Scientist: The target is a NIPSNAP domain-containing protein from Chloroflexota.

Target sequence: MAILQRRIFYGKVGKGAELIEHVRRMDAIMTDHGVVNSMKVLSDFNSGRTDRTDRIVVEFRYDSLSDMESVETQMLTEPGSQKDFDEFVAGLGELIHHSEVEHWRLHS

Starting minibinder sequence: SPPEEDLSPDELEELRHERTKRRVMVLFKRLVLNEPRLTGDDYKEIMEEMHEFLDEMEPGDDPEETVARAREAVRELRERIRERWRQ

Colleague: All structures and binding changes here are computational predictions, not experimental observations.

Scientist: The first trial is G40N in the binder. Gain, loss or no change?

Colleague: Essentially no predicted change, so the starting design remains the running best. Position 40, in helix 2, keeps its backbone hydrogen bond to target H97. Asparagine adds contacts with target G93 and H97 and a hydrogen bond to the I96 backbone. Losses elsewhere may offset these: binder V32 leaves target V89, and binder K44 loses its salt bridge to E94.

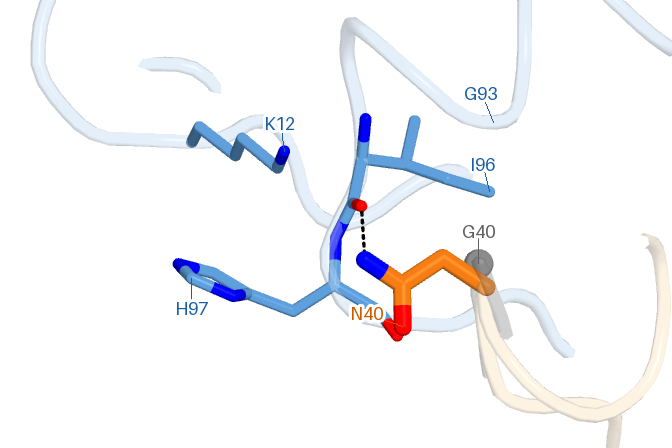
G40N near target G93, I96 and H97, with the old side chain gray, the new one orange and target residues blue. These views use one predicted model apiece and draw its polar contacts as dashes; the text goes by what most predictions agree on, which may be fewer bonds.

Scientist: Could you check whether K29E with L33D gives the target a stronger partner?

Colleague: No, a far weaker one is predicted. Both sit in helix 1. K29's salt bridge to target D86 becomes a pairing of like charges. D33 gives up leucine's packing against target E72, M75, L76 and F85, and puts another negative charge near E72. Repulsion and lost hydrophobic contact probably both matter.

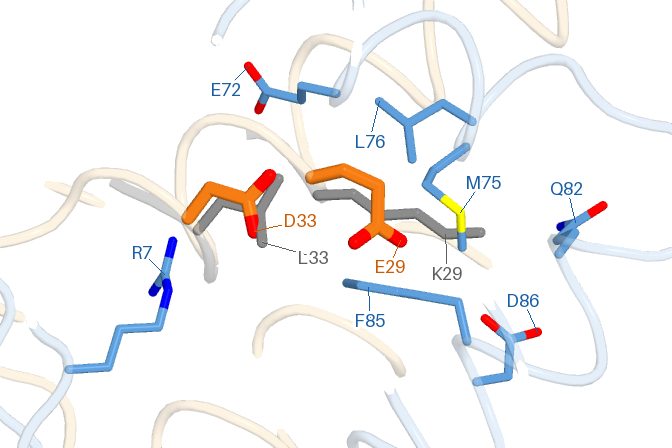
K29E and L33D with target E72, L76, F85 and D86.

Scientist: Would Y43H make the design bind any differently from the running best?

Colleague: Yes, more weakly in the model. Tyrosine in helix 2 lies against target V89, L92, I96 and S99, and hydrogen bonds to S99. Histidine retains only V89. Its smaller ring seems unable to cover the hydrophobic patch or reach the serine.

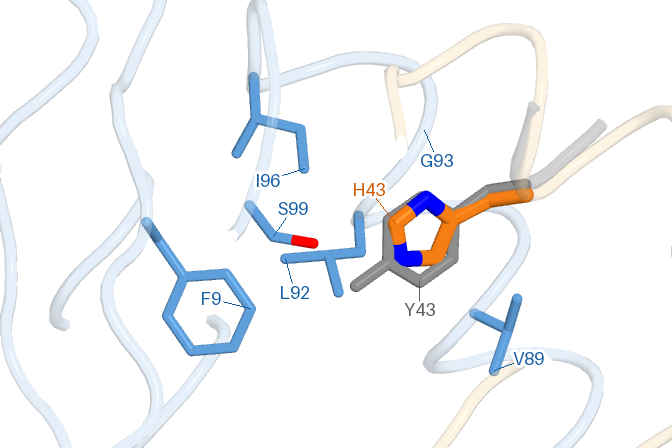
Y43H with target V89, L92, I96 and S99.

Scientist: Tag the L33R plus W85T variant: better, worse or tie.

Colleague: Predicted to be much worse. R33 forms a salt bridge with target E72 and rests against R7 and L76, but loses M75 and F85. In helix 3, threonine gives up tryptophan's contact with target H98. The new salt bridge apparently cannot make up for the lost packing, though either substitution could be responsible.

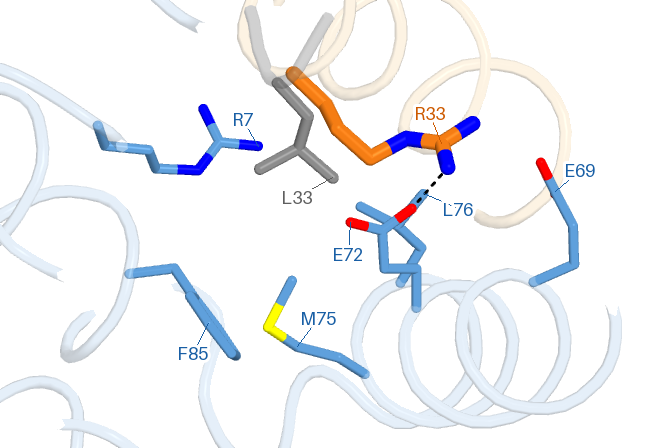
L33R with target R7, E72, M75, L76 and F85.

Scientist: Any binding benefit from L33G?

Colleague: None, it's a predicted liability. The backbone hydrogen bond to target R7 survives, but all of leucine's side-chain packing goes. This substitution comes alone and adds no charge, which suggests that hydrophobic bulk matters here, although glycine may also loosen the helix.

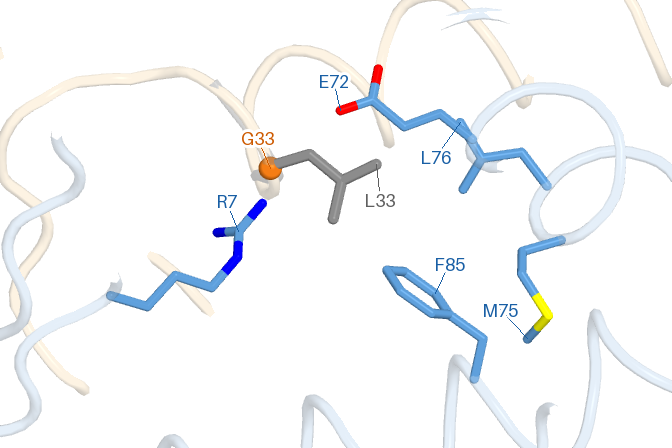
L33G with target R7, M75, L76 and F85.

Scientist: Gain, loss or no change from N34F with R37L?

Colleague: A predicted loss. In helix 1, N34 only grazes the target, whereas phenylalanine lies against its E72 and H103. On the binder's strand, leucine replaces R37's salt bridge to target E100 with nonpolar contact. Binder R30 also loses its hydrogen bond to target T73, and L33 its contact with M75. Hydrophobic groups may suit these polar neighbours poorly, but this trial cannot separate the substitutions.

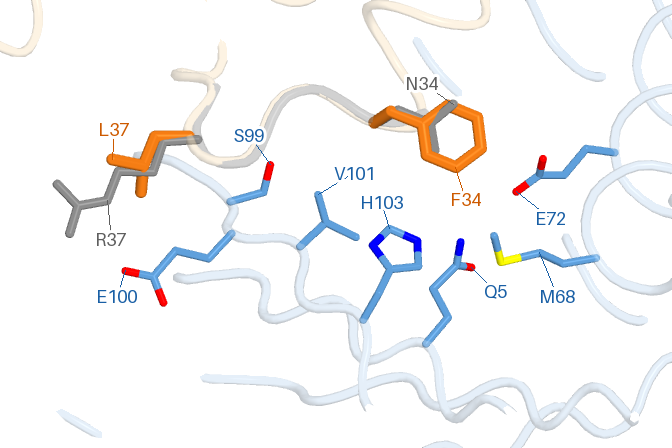
N34F and R37L with target E72, E100 and H103.

Scientist: Does R37N alone give the target a stronger partner?

Colleague: No, a roughly equivalent one by prediction. Asparagine loses the salt bridge and merely brushes target H98, S99 and E100. That charge pair therefore looks dispensable, and its loss is unlikely to explain the previous trial by itself.

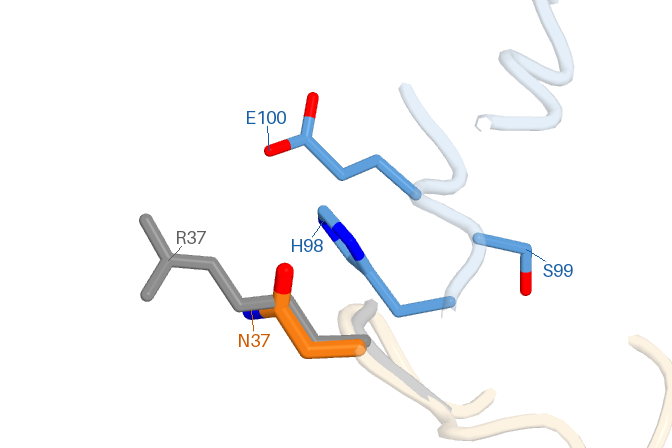
R37N beside target H98, S99 and E100.

Scientist: Would K29L with L33F change how the design binds?

Colleague: Yes, it is predicted to bind more strongly, and becomes the running best. L29 keeps target L76 but gives up F85 and the D86 salt bridge. F33 retains the backbone bond to target R7 and the packing with M75, L76 and F85. It leaves E72 and gains contact with R7, M26, F88 and V89. Binder R22 also engages target P79 and Q82. The ring plausibly fills a hydrophobic pocket more completely, but credit belongs to the pair.

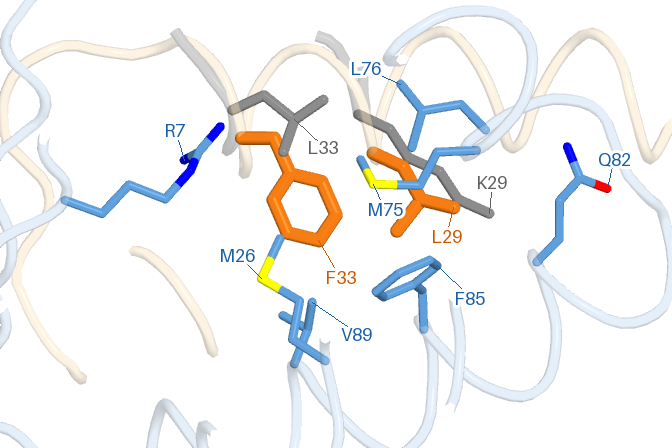
K29L and L33F with target R7, M26, M75, L76, F85 and V89.

Scientist: On that new background, tag E35D: better, worse or tie.

Colleague: Worse, the model says. Either acid in this binder loop makes only glancing contact with target V101, so local contacts don't explain it. Binder F33 does lose target M75, perhaps through a shift in the loop.

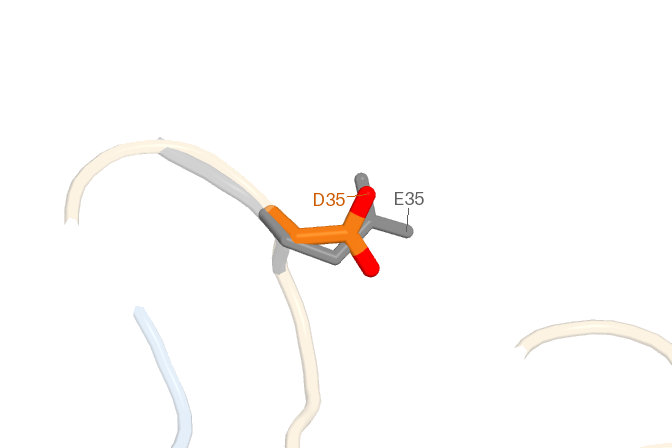
E35D, with no target residue close enough to be drawn.

Scientist: Any binding benefit from R30F?

Colleague: Yes, a predicted benefit, and it joins K29L and L33F in the running best. Both side chains lie against target L76 from helix 1, but an aromatic ring is probably a better match for leucine than a charged arginine. Binder L29 gains target F85 and binder M50 gains D86, while R22 loses P79 and its backbone bond with Q82.

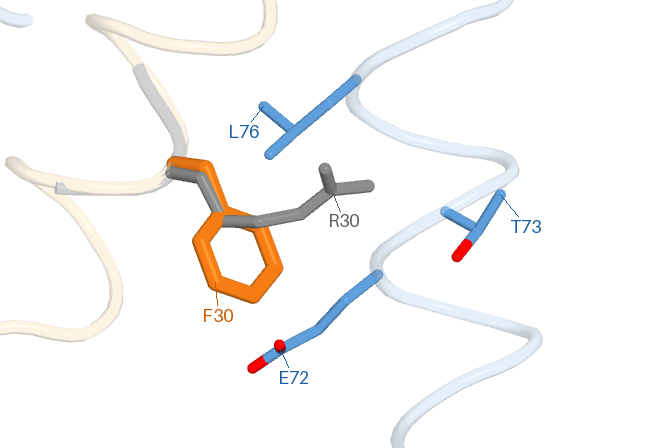
R30F with target E72, T73 and L76.

Scientist: Gain, loss or no change from M25R with P36G?

Colleague: A large predicted loss. In helix 1, M25 rests against target Q82 and D86; arginine keeps Q82 and forms a salt bridge with D86. Glycine preserves the loop's backbone bond to target V101, though it probably adds flexibility. Binder L29 trades target Q82 for L76, F30 loses L76, and N34 loses a hydrogen bond to E72. Helix 1 seems to sit differently, and either substitution might cause that.

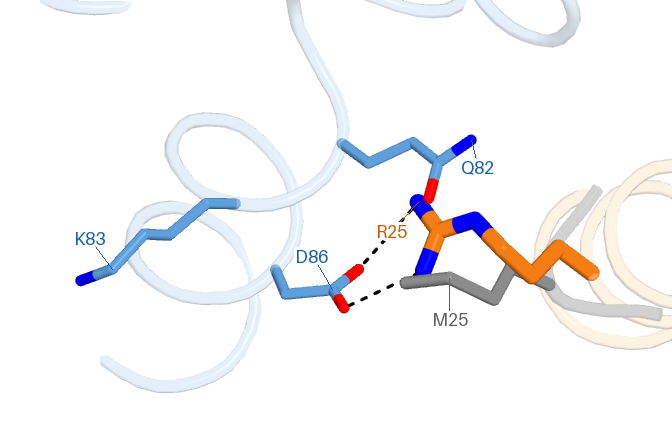
M25R with target Q82, K83 and D86.

Scientist: Could you check whether T39S makes a stronger partner than the running best?

Colleague: No, a weaker one is expected. Both residues only skim target H97 and H98, so direct contacts offer little explanation. Branched threonine generally favors strands more than serine does, and may steady this one. Binder L29 also loses target F85, and M50 loses D86.

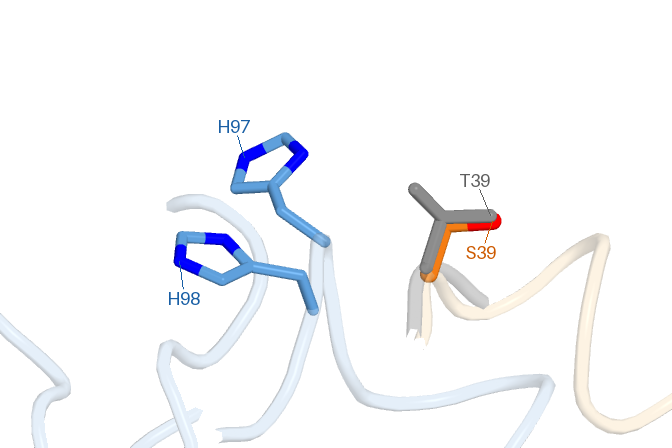
T39S beside target H97 and H98.

Scientist: Would L29S with F30L leave it binding any differently?

Colleague: Yes, far more weakly in the prediction. Serine hydrogen bonds to target Q82 and touches L76, but gives up leucine's packing with Q82 and F85. L30 still meets target L76, with a smaller side chain. Binder V26 loses target T77, and F33 loses R7 while gaining E72. Shrinking these neighbours together probably leaves the hydrophobic surface poorly covered.

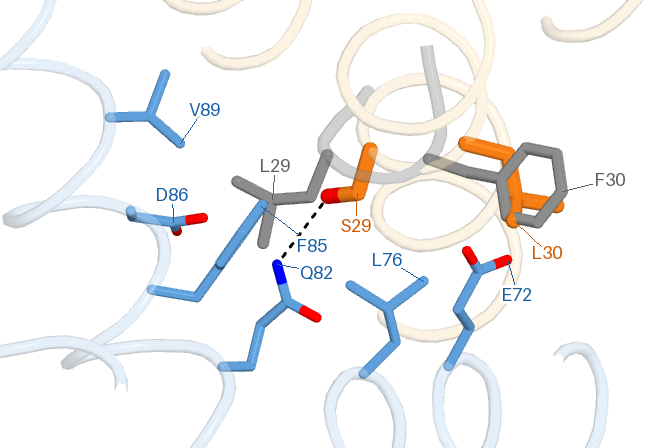
L29S and F30L with target L76, Q82 and F85.

Scientist: Tag V26A with F30R: better, worse or tie.

Colleague: Worse, as computed. Valine in helix 1 nestles against target L76, T77 and Q82, which alanine hardly reaches. R30 still contacts L76, but the binder's L29 and M50 lose the contacts they gained with F30. Arginine has already fared worse than phenylalanine here, so the cost of alanine itself is uncertain.

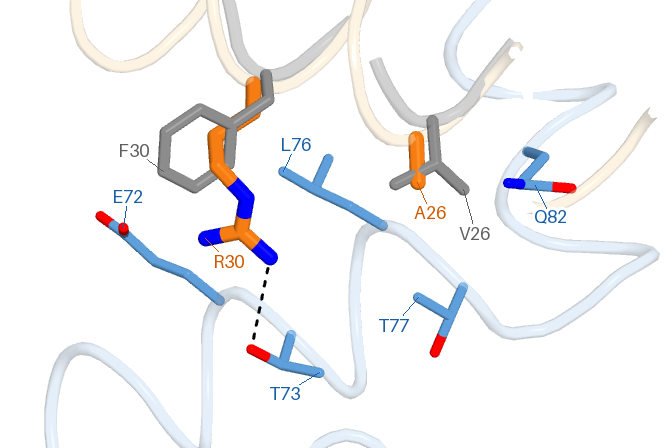
V26A and F30R with target L76, T77 and Q82.

Scientist: Any binding benefit from M25R alone?

Colleague: None, it's a large predicted liability. The salt bridge to target D86 forms again, yet binder L29 loses target Q82 and F85, and F30 loses L76. So M25R does serious harm in the model without P36G. The long, charged side chain appears to disturb helix 1 packing that is worth more than the salt bridge.

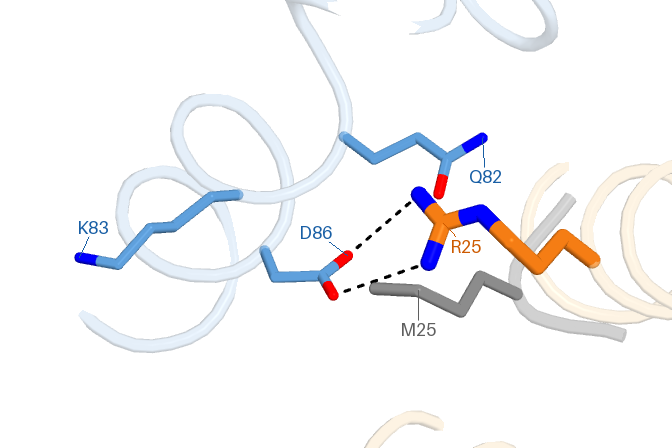
M25R with target Q82, K83 and D86.

Scientist: Gain, loss or no change from L38Q with Y43V?

Colleague: A large loss is predicted. Q38 keeps the binder strand's backbone bond to target S99. V43 touches target V89 and G93 but loses L92, I96 and S99, including tyrosine's hydrogen bond. That echoes Y43H and suggests tyrosine's reach matters, although replacing the hydrophobic L38 may contribute too.

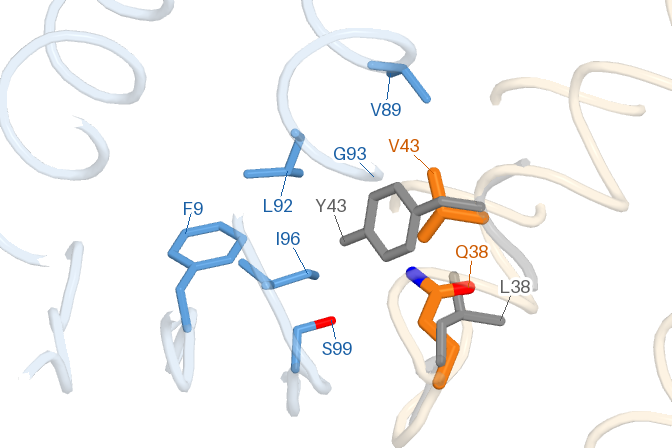
L38Q and Y43V with target V89, L92, G93, I96 and S99.

Scientist: Does F33L with H51R give the target a stronger partner?

Colleague: No, a much weaker one in the model. Leucine keeps the backbone bond to target R7 and regains E72, but loses the ring's packing with R7, M26, F88 and V89. In helix 2, H51 touches and hydrogen bonds to target D86, whereas arginine scarcely reaches it despite its opposite charge. Both changes remove contacts, so neither can take all the blame.

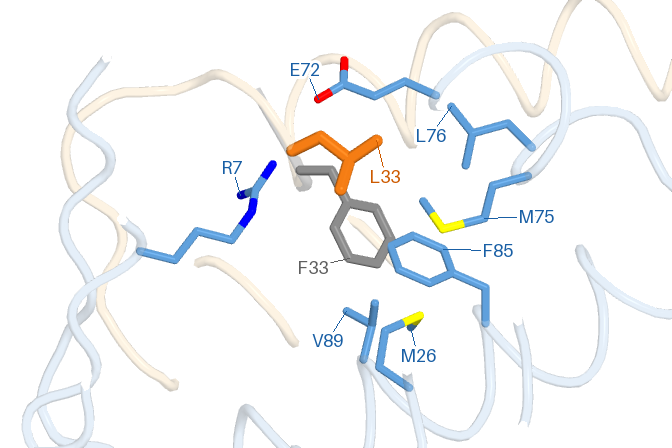
F33L with target R7, M26, M75, L76, F85 and V89.

Scientist: Which design is best overall?

Colleague: The one carrying K29L, R30F and L33F. It is predicted to bind far better than the start, with a confidently modelled interface.

Final sequence: SPPEEDLSPDELEELRHERTKRRVMVLFLFLVFNEPRLTGDDYKEIMEEMHEFLDEMEPGDDPEETVARAREAVRELRERIRERWRQ

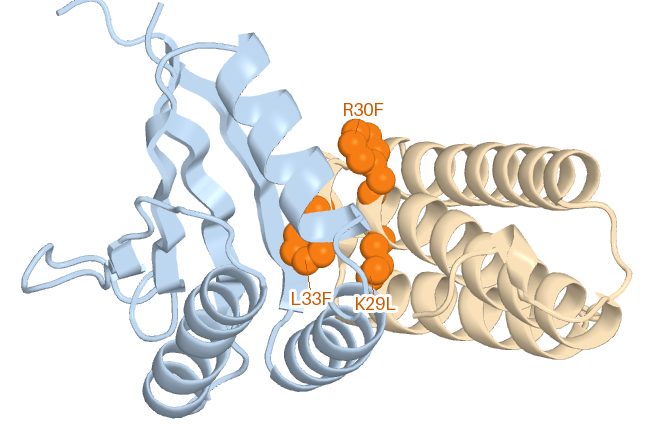
The final complex, with the target pale blue, the binder pale orange and side chains that differ from the start as orange spheres.

Scientist: What does this target want from a binder?

Colleague: The predictions favor a hydrophobic face on helix 1. Binder F33 reaches among target M26, M75, L76, F85, F88 and V89, while F30 covers L76, and M25, V26 and L29 meet the surface around Q82. In helix 2, they favor tyrosine at 43, spanning target V89, L92 and I96 and bonding to S99. Binder M47, M50 and H51 gather at target D86, though their individual importance is unresolved.

Backbone bonds from binder positions 36, 38 and 40 hold the target's edge strand at V101, S99 and H97. Asparagine is tolerated at 37 and 40 in the starting design, while the predictions prefer glutamate to aspartate at 35 and threonine to serine at 39. They argue against shrinking 33 or 43, placing acids opposite the target's E72 and D86, and trading hydrophobic packing for a salt bridge, as with arginine at 25.